# Fitting a nanobody to zebrafish UPF0538 protein C2orf76 homolog

How can a binder cover nonpolar side chains while accommodating the charges among them? This site on the UPF0538 protein C2orf76 homolog of Danio rerio mixes hydrophobic and basic helical residues with acidic loops.

Target sequence: MMCDRAVLTVRLVRSFEHRNFKPLVFKDVNLDQTVDEFISFVKQDISVRAGLPPPFRKFDYDTLKIIHQAHGAKTNELVMSLEDDEKLILREGCRLRACGVANETELAFFKMTDYIKFKADPHSEW

Starting nanobody: DVQLVESGGGLVQAGGSLRLSCAASGFTIRPSLMYWGRQAPGKGREWVSGILVSLDATAYASSVKGRFTISRDNAKNTLYLQMNNLKPEDTALYYCARRVEDPDGRQFLYWGQGTQVTVSS

This is the structural model for those sequences.
């Protein structure tokens, strides 16, 4: 049986508050690898990828979340639900397919601590 | 009715410790994103710490990281803030809070009355 290969978009989130995003496209992704293996692969790609600005290259991303965009809006802006973290955040030790990743899935890649802070005060209301 | 009741504040000397409690009622904290904030006299409200309870993921403001620890007891529906190595700058009214979405999709903070922490030099 041939291993399914997928095209995934990984949006690097340098800042939720300032909407500093950079999308990266990964082709021929093996969906049967673990989340940890994929994170390591993406970080290695970031370290050598041409044209990636230094602030995006030298940031400690640690968390992947499925971007659930059922509305079909094509923009460079991150449109990510702040809901359903338990379902949509990829869990350590899980395989991509088992976590709900499929061909053409879009993922946000961010620092969990920044995400928690953003959810607490997305408009500087604190 | 949603209610958040903070307790455990008091007067403590610099270098000391306090443990704040936030008893929640009218909702279950386990699926919730919960926060601690504080307001010093004459200053705006400051975010201190948050926890995404279902994932046990925590975050801290840089001014308290390494000194404060957020935690919870799901059975008691209670959020905690352990504060160590307290400094006079930590003097504030401390609140627990949650983000609430109304039926119209608008989000707002719901927070309690607060508990006073005073750190003497």
């Amino acid at each position: 049986m041939m291993c399914d290969r997928a095209v995934l978009t990984v949006r690097l989130v340098r800042s939720f508050e300032h909407r500093n995003f950079k999308p990266l496209v990964f082709k021929d992704v093996n969906l049967d690898q673990t989340v940890d293996e994929f994170i390591s692969f993406v970080k290695q790609d970031i370290s050598v990828r041409a044209g990636l600005p230094p602030p995006f290259r030298k940031f400690d991303y640690d968390t992947l979340k499925i971007i659930h965009q059922a509305h079909g809006a094509k923009t460079n802006e991150l449109v990510m639900s702040l809901e359903d973290d338990e379902k949509l955040i990829l869990r350590e030790g899980c395989r991509l397919r088992a976590c709900g990743v499929a061909n053409e899935t879009e993922l946000a890649f961010f620092k969990m601590t920044d995400y928690i802070k953003f959810k607490a005060d997305p408009h500087s209301e604190w | 009715d949603v209610q958040l009741v903070e307790s455990g504040g008091g007067l403590v000397q610099a270098g000391g410790s306090l443990r704040l409690s936030c008893a929640a009622s009218g909702f279950t904290i386990r699926p919730s994103l919960m926060y601690w904030g504080r307001q010093a006299p004459g200053k705006g409200r400051e975010w201190v710490s948050g926890i995404l309870v279902s994932l046990d993921a925590t975050a801290y403001a840089s001014s308290v990281k390494g000194r404060f620890t957020i935690s919870r007891d799901n059975a008691k529906n209670t959020l905690y803030l352990q504060m160590n190595n307290l400094k006079p700058e930590d003097t504030a009214l401390y609140y627990c809070a949650r983000r609430v979405e109304d039926p119209d999709g608008r989000q707002f903070l719901y927070w309690g009355q607060g508990t006073q922490v005073t750190v003497s030099s």

Numbering is sequential along each chain and follows no antibody scheme. All structures and outcomes are model predictions, so experiments might show something different. Every edit is made to the binder's working design, the best so far.

## CDR3 and the neighbouring loops

Problem: Binder Arg99 hydrogen-bonds to the target's Lys119 backbone and touches its Pro122, while binder Leu109 meets target Trp126. What do R99H and L109D do?

Solution: Predicted affinity is about the same, and neither edit is kept. Histidine retains the bond, while aspartate lies near target Glu125. A new salt bridge from binder Arg45 to that glutamate may offset the repulsion.

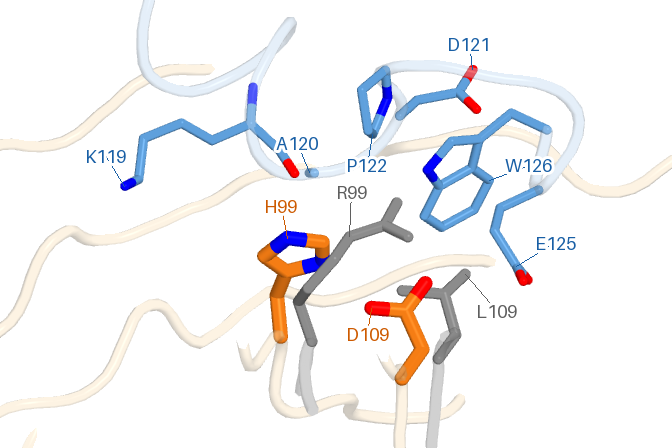
R99H and L109D near target Lys119, Glu125 and Trp126, with old side chains gray, new ones orange and target residues blue. Dashes in these pictures mark polar contacts in a single prediction; the text goes by what most predictions agree on, which may be fewer bonds.

Problem: Binder Gln107 grazes target Glu83. Does Q107S matter?

Solution: The edit is predicted to be harmless, but is not adopted. Serine makes no lasting contact, and probably little was there to lose.

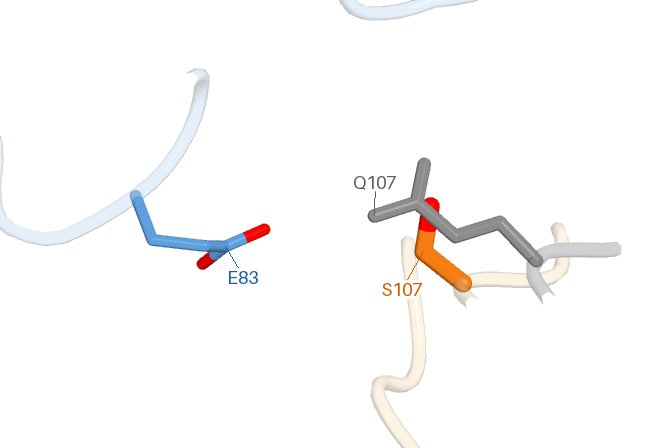
Q107S beside target Glu83.

Problem: Binder Leu52 rests against target Asp85, and binder Leu109 against target Trp126. What follows from L52S with L109W?

Solution: The design ranks worse and is dropped. It cannot be placed reliably on the target, so contacts cannot show which edit is responsible.

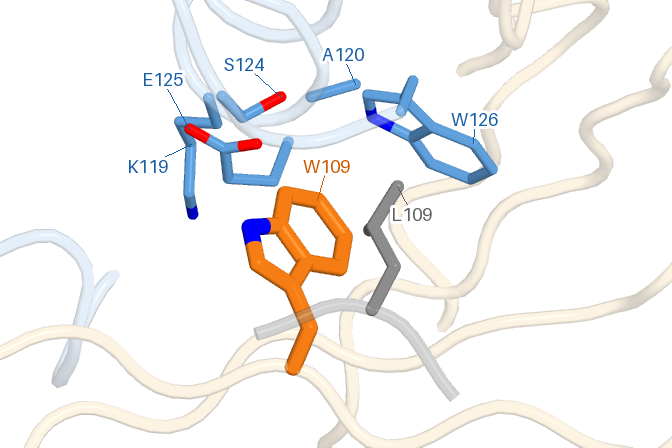
L109W near target Glu125 and Trp126.

## CDR1 and the target's last helix

Problem: Binder Pro31 lightly brushes target Glu86. How does P31G fare?

Solution: Predicted binding hardly changes, and proline stays. Glycine only skims target Leu82, suggesting a peripheral position.

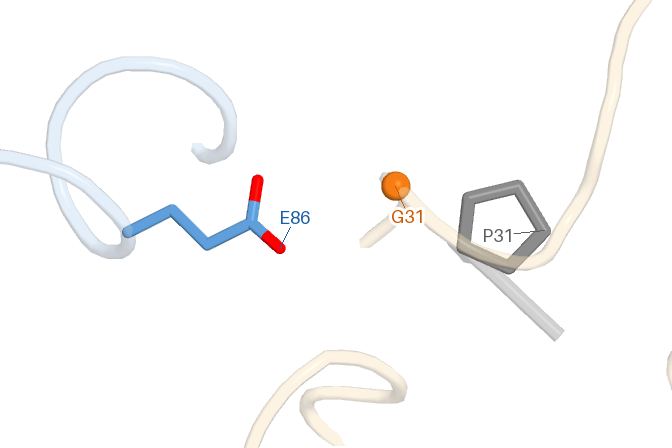
P31G beside target Glu86.

Problem: Binder Tyr35 hydrogen-bonds to the backbone of target Lys119 and Ala120, and touches both along with Trp126. Binder Gln107 grazes target Glu83. What about Y35F with Q107S?

Solution: Predicted affinity is far higher, and both edits enter the working design. Phenylalanine lies against target Ala120 and Trp126, serine has no steady partner, and binder Leu52 gains target Tyr115 and Ile116. Since Q107S alone is neutral, Y35F is the likely cause. Losing the hydroxyl may let the nonpolar surfaces settle together, outweighing the lost hydrogen bonds.

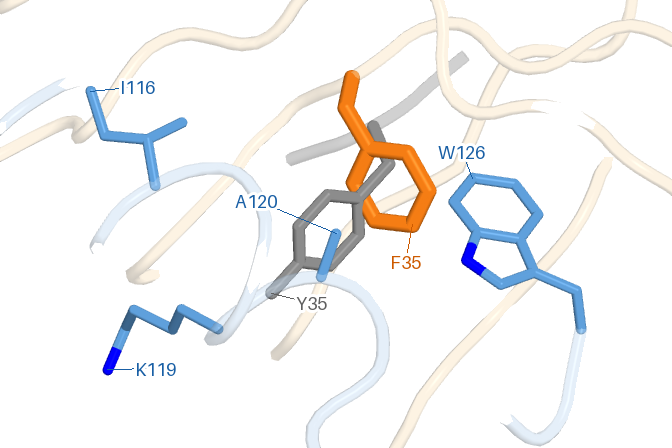
Y35F among target Ile116, Lys119, Ala120 and Trp126.

## CDR3, CDR2 and the charged rim

Problem: Binder Gly105 has marginal contact with target Glu83. What does G105E change?

Solution: The design ranks about level and is set aside. Glutamate approaches the like charges of target Glu83 and Asp84, where water may screen the repulsion.

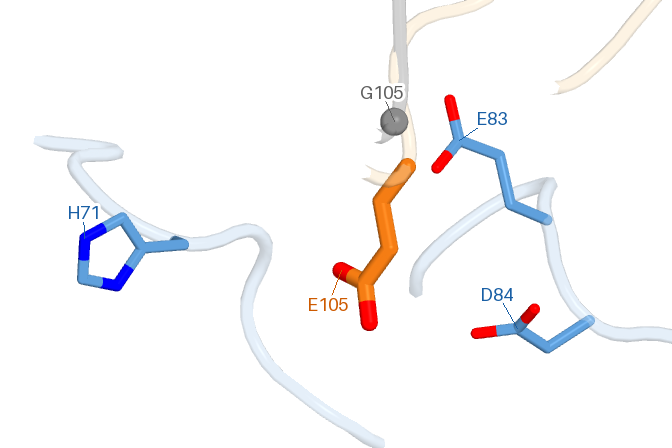
G105E near target His71, Glu83 and Asp84.

Problem: Binder Leu52 nestles among target Asp85, Met112, Tyr115, Ile116 and Lys119. Binder Arg99 bonds to the backbone of target Lys119 and Ala120. How do L52Y and R99E fare together?

Solution: The pair is predicted to diminish binding greatly and is discarded. No dependable pose emerges. Tyrosine may crowd the helix, and glutamate cannot donate arginine's hydrogen bonds, but their effects are not separated.

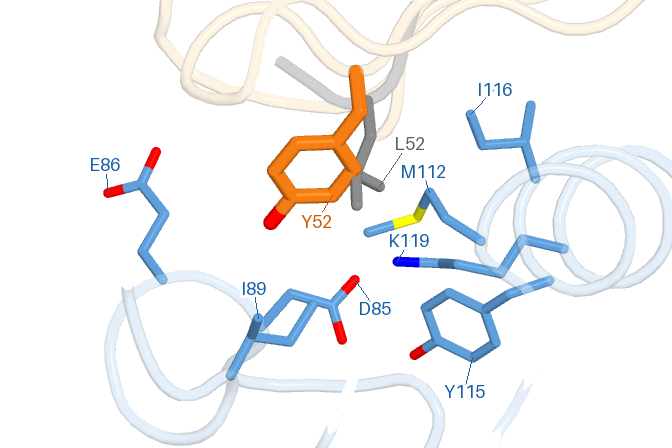
L52Y among target Asp85, Met112, Tyr115 and Ile116.

Problem: With binder Arg99 making those same backbone bonds, what does R99H do alone?

Solution: It is predicted to be harmful, so arginine stays. Histidine touches target Leu82 and Lys119 without bonding to the backbone, and binder Leu52 loses target Tyr115 and Ile116. Histidine keeps a bond in the earlier, neutral pairing with L109D, which may explain the difference.

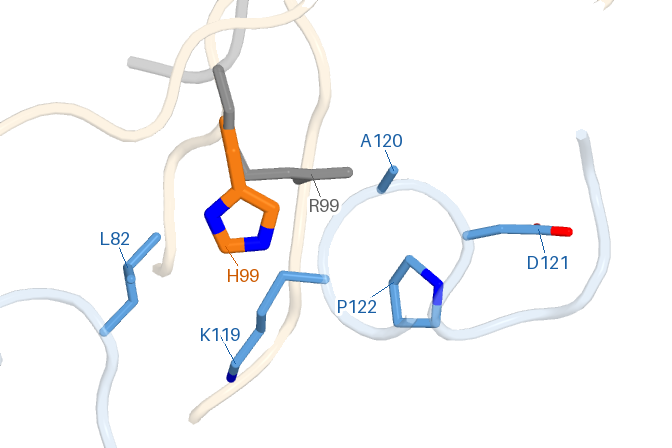
R99H near target Leu82, Lys119 and Ala120.

Problem: Binder Leu55 leans on target Ile89. What is the effect of L55F?

Solution: Predicted affinity is lower, and the working design keeps leucine. The ring reaches target Asp85, Glu86, Ile89 and Arg91, but binder Leu52 loses target Tyr115 and Lys119. Extra contact at the rim may come at the centre's expense here.

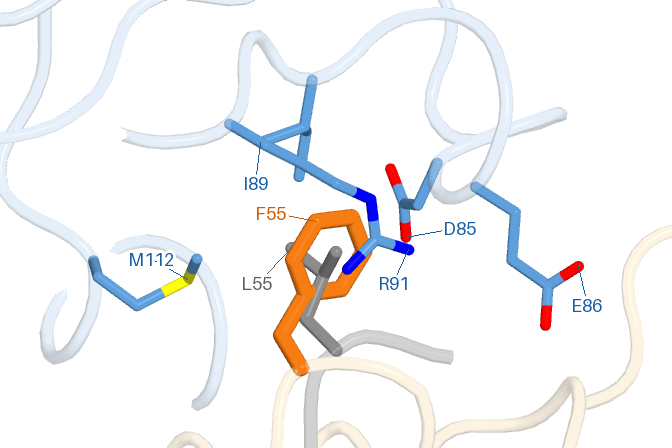
L55F near target Glu86, Ile89 and Arg91.

## Around target Ala120

Problem: Binder Phe35 contacts target Ala120 and Trp126, and binder Ser54 meets target Glu86. What happens with F35Y and S54A?

Solution: This design ranks far worse and is not kept. Tyrosine regains its backbone bonds but loses target Trp126, while alanine still touches target Glu86. That fits a preference for phenylalanine, though S54A may share the cost.

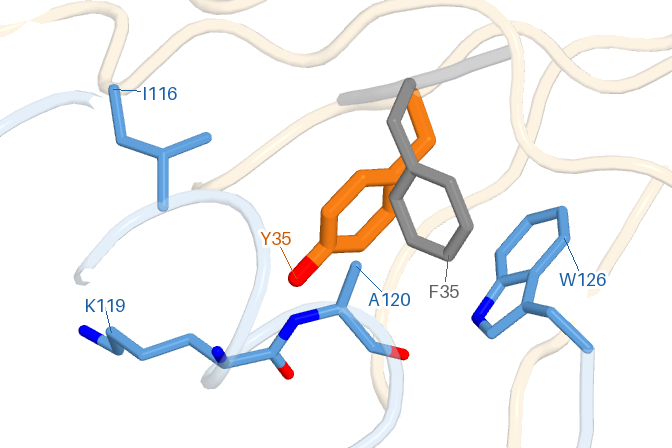
F35Y beside target Lys119, Ala120 and Trp126.

Problem: Binder Phe35 spans target Ala120 and Trp126, while binder Arg99 bonds to the nearby target backbone. What do F35V and R99Q bring?

Solution: The design is predicted to bind worse, and both edits are dropped. Valine scarcely reaches target Ala120, and glutamine bonds to target Lys119 in place of the backbone bonds. Either shorter side chain could loosen the fit.

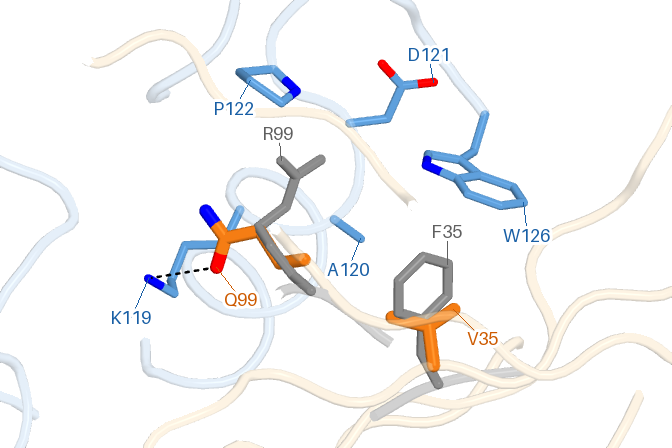
F35V and R99Q near target Lys119, Ala120 and Trp126.

Problem: Binder Leu109 only just reaches target Ala120. Does L109V make a difference?

Solution: It ranks slightly better and joins the working design. Valine's contact is equally faint. Binder Ser107 gains a hydrogen bond to target Glu83, while binder Arg99 nears the like charge of target Lys119, so the small benefit is probably indirect.

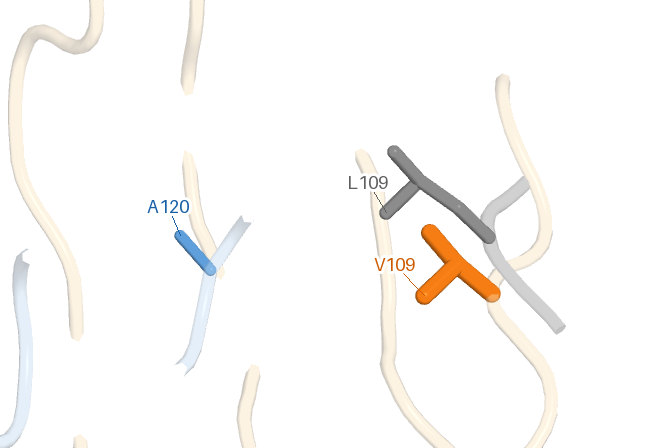
L109V beside target Ala120.

## The CDR2 face

Problem: Binder Leu55 still leans on target Ile89. What does L55F do alongside binder Val109?

Solution: Here it is predicted to boost binding and is carried forward. The ring covers target Asp85, Glu86, Ile89 and Arg91, and now Met112 too, while binder Leu52 keeps its contacts. Valine apparently permits a seating that accommodates the ring, turning a costly edit into a useful one.

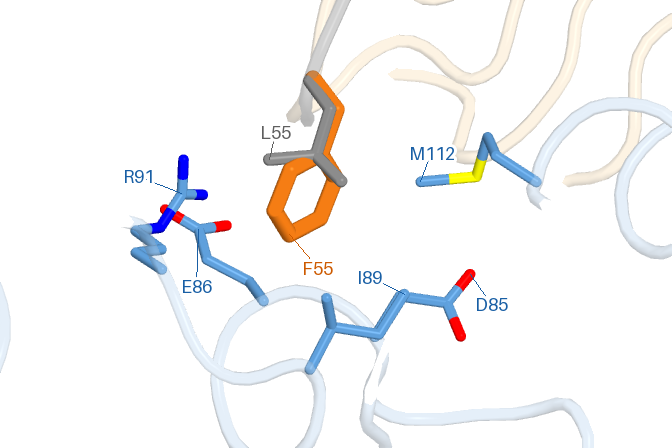
L55F near target Ile89, Arg91 and Met112.

Problem: Binder Ser54 touches target Glu86, whereas binder Arg106 has no lasting target contact. How do S54A and R106G fare?

Solution: Predicted affinity is far lower, and neither is retained. Alanine keeps the contact and glycine makes none, so local contacts do not explain this. Elsewhere, binder Arg45 loses target Trp126 and binder Leu52 loses target Tyr115, perhaps through altered loop shapes.

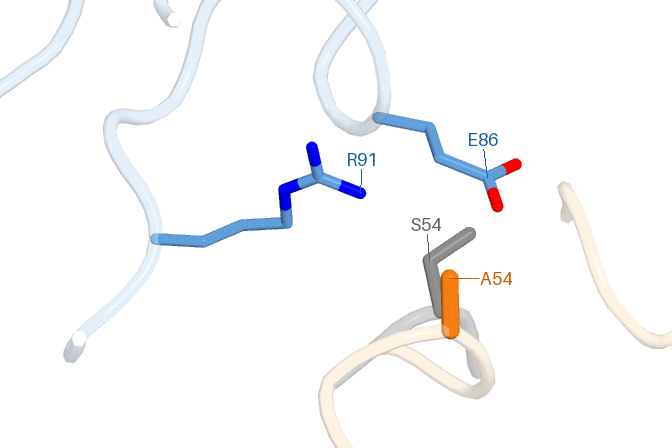
S54A near target Glu86 and Arg91.

Problem: Binder Leu52 sits against target Met112, Tyr115, Ile116 and Lys119, and binder Ala59 against target Thr113 and Ile116. What comes of L52K with A59Q?

Solution: The design ranks far worse and is rejected. Its placement is uncertain. Burying a charge or crowding the helix with glutamine could each be responsible.

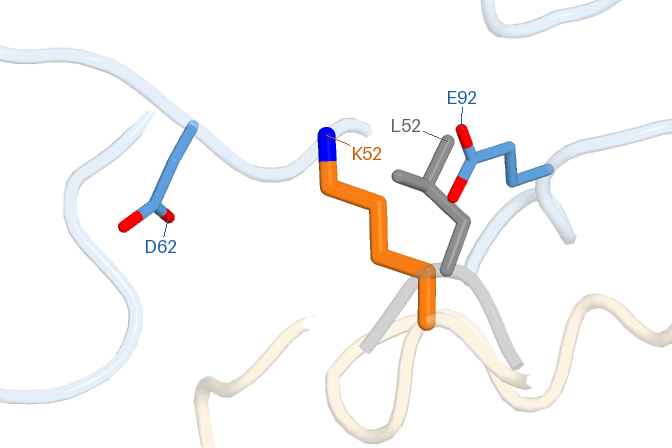
L52K, with the old binder overlaid on the new pose, near target Asp62 and Glu92.

Problem: Binder Leu52 occupies that same patch. What does L52R do by itself?

Solution: It is predicted to be very harmful, and leucine remains. Again there is no trustworthy pose. A long, charged side chain probably suits this largely nonpolar patch poorly.

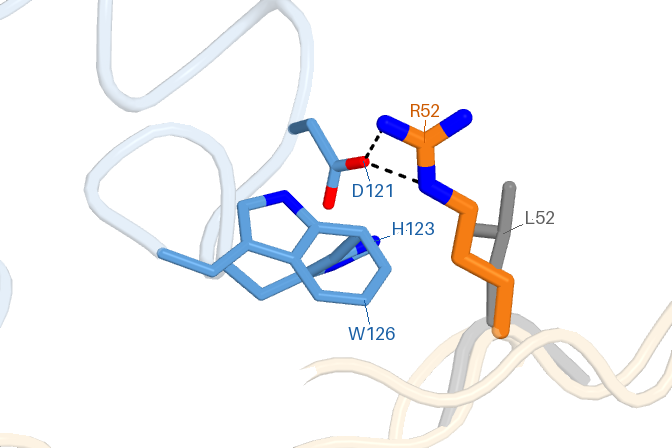
L52R, with the old binder overlaid on the new pose, near target Asp121, His123 and Trp126.

## The CDR3 tip and target Trp126

Problem: Binder Asp104 has no steady partner on the target. Does D104S matter?

Solution: Predicted affinity is essentially unchanged, and the edit is left out. Serine also stays clear. Binder Arg99 gains a salt bridge to target Glu125, possibly compensating as binder Phe35 and Trp47 lose target Trp126.

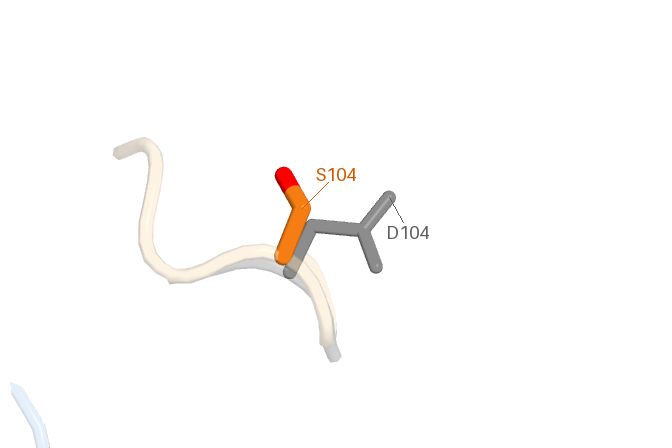
D104S, with no target residue close enough to draw.

Problem: Binder Phe35 touches target Ala120 and Trp126. What does F35V do alone?

Solution: The design is predicted to bind far worse, so phenylalanine stays. Valine reaches only target Ala120, and binder Arg45 and Trp47 also lose target Trp126. The ring likely supports this whole cluster.

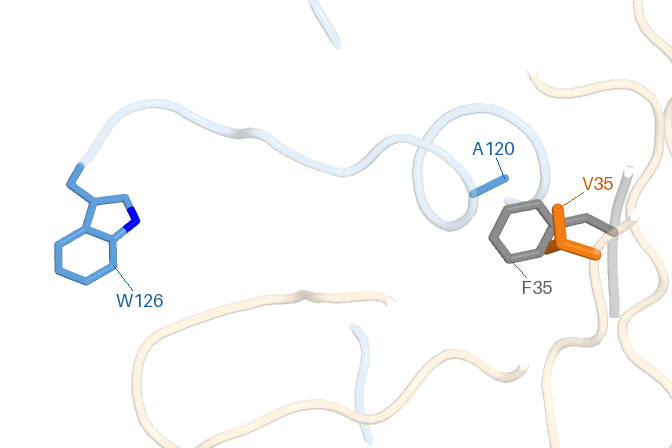
F35V beside target Ala120 and Trp126.

## The whole interface

The best design carries Y35F, L55F, Q107S and L109V. It is predicted to bind far better than the start, with a confidently modelled interface.

Final sequence: DVQLVESGGGLVQAGGSLRLSCAASGFTIRPSLMFWGRQAPGKGREWVSGILVSFDATAYASSVKGRFTISRDNAKNTLYLQMNNLKPEDTALYYCARRVEDPDGRSFVYWGQGTQVTVSS

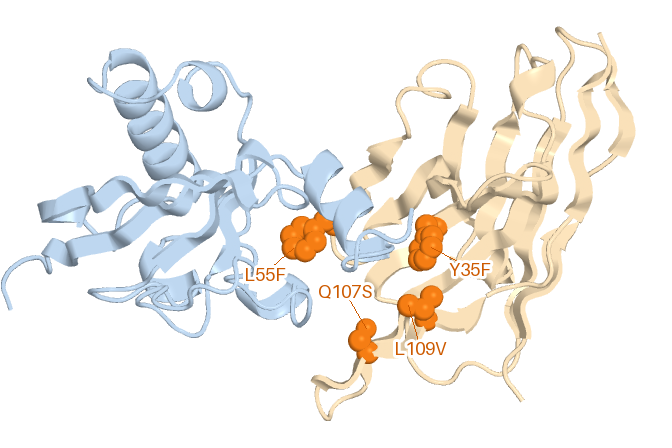
The final complex, with the target pale blue, the binder pale orange and side chains that differ from the start as orange spheres.

What does this target want from a binder? The predictions favor a nonpolar core. Binder Leu52 fits against target Met112, Tyr115, Ile116 and Lys119, while binder Phe35 joins framework Arg45, Trp47 and Trp111 around target Trp126. At the rim, they favor arginine at binder position 99 to hydrogen-bond to the target backbone, and phenylalanine at 55 when valine occupies 109.

They disfavor positive charge at binder position 52, and valine or probably tyrosine at 35. Binder Ser54 is prudent to keep, since both designs replacing it rank far worse, although neither isolates it. Binder positions 31, 104 and 105 tolerate the edits tried. Added contacts at the rim are not expected to help if they unsettle the core.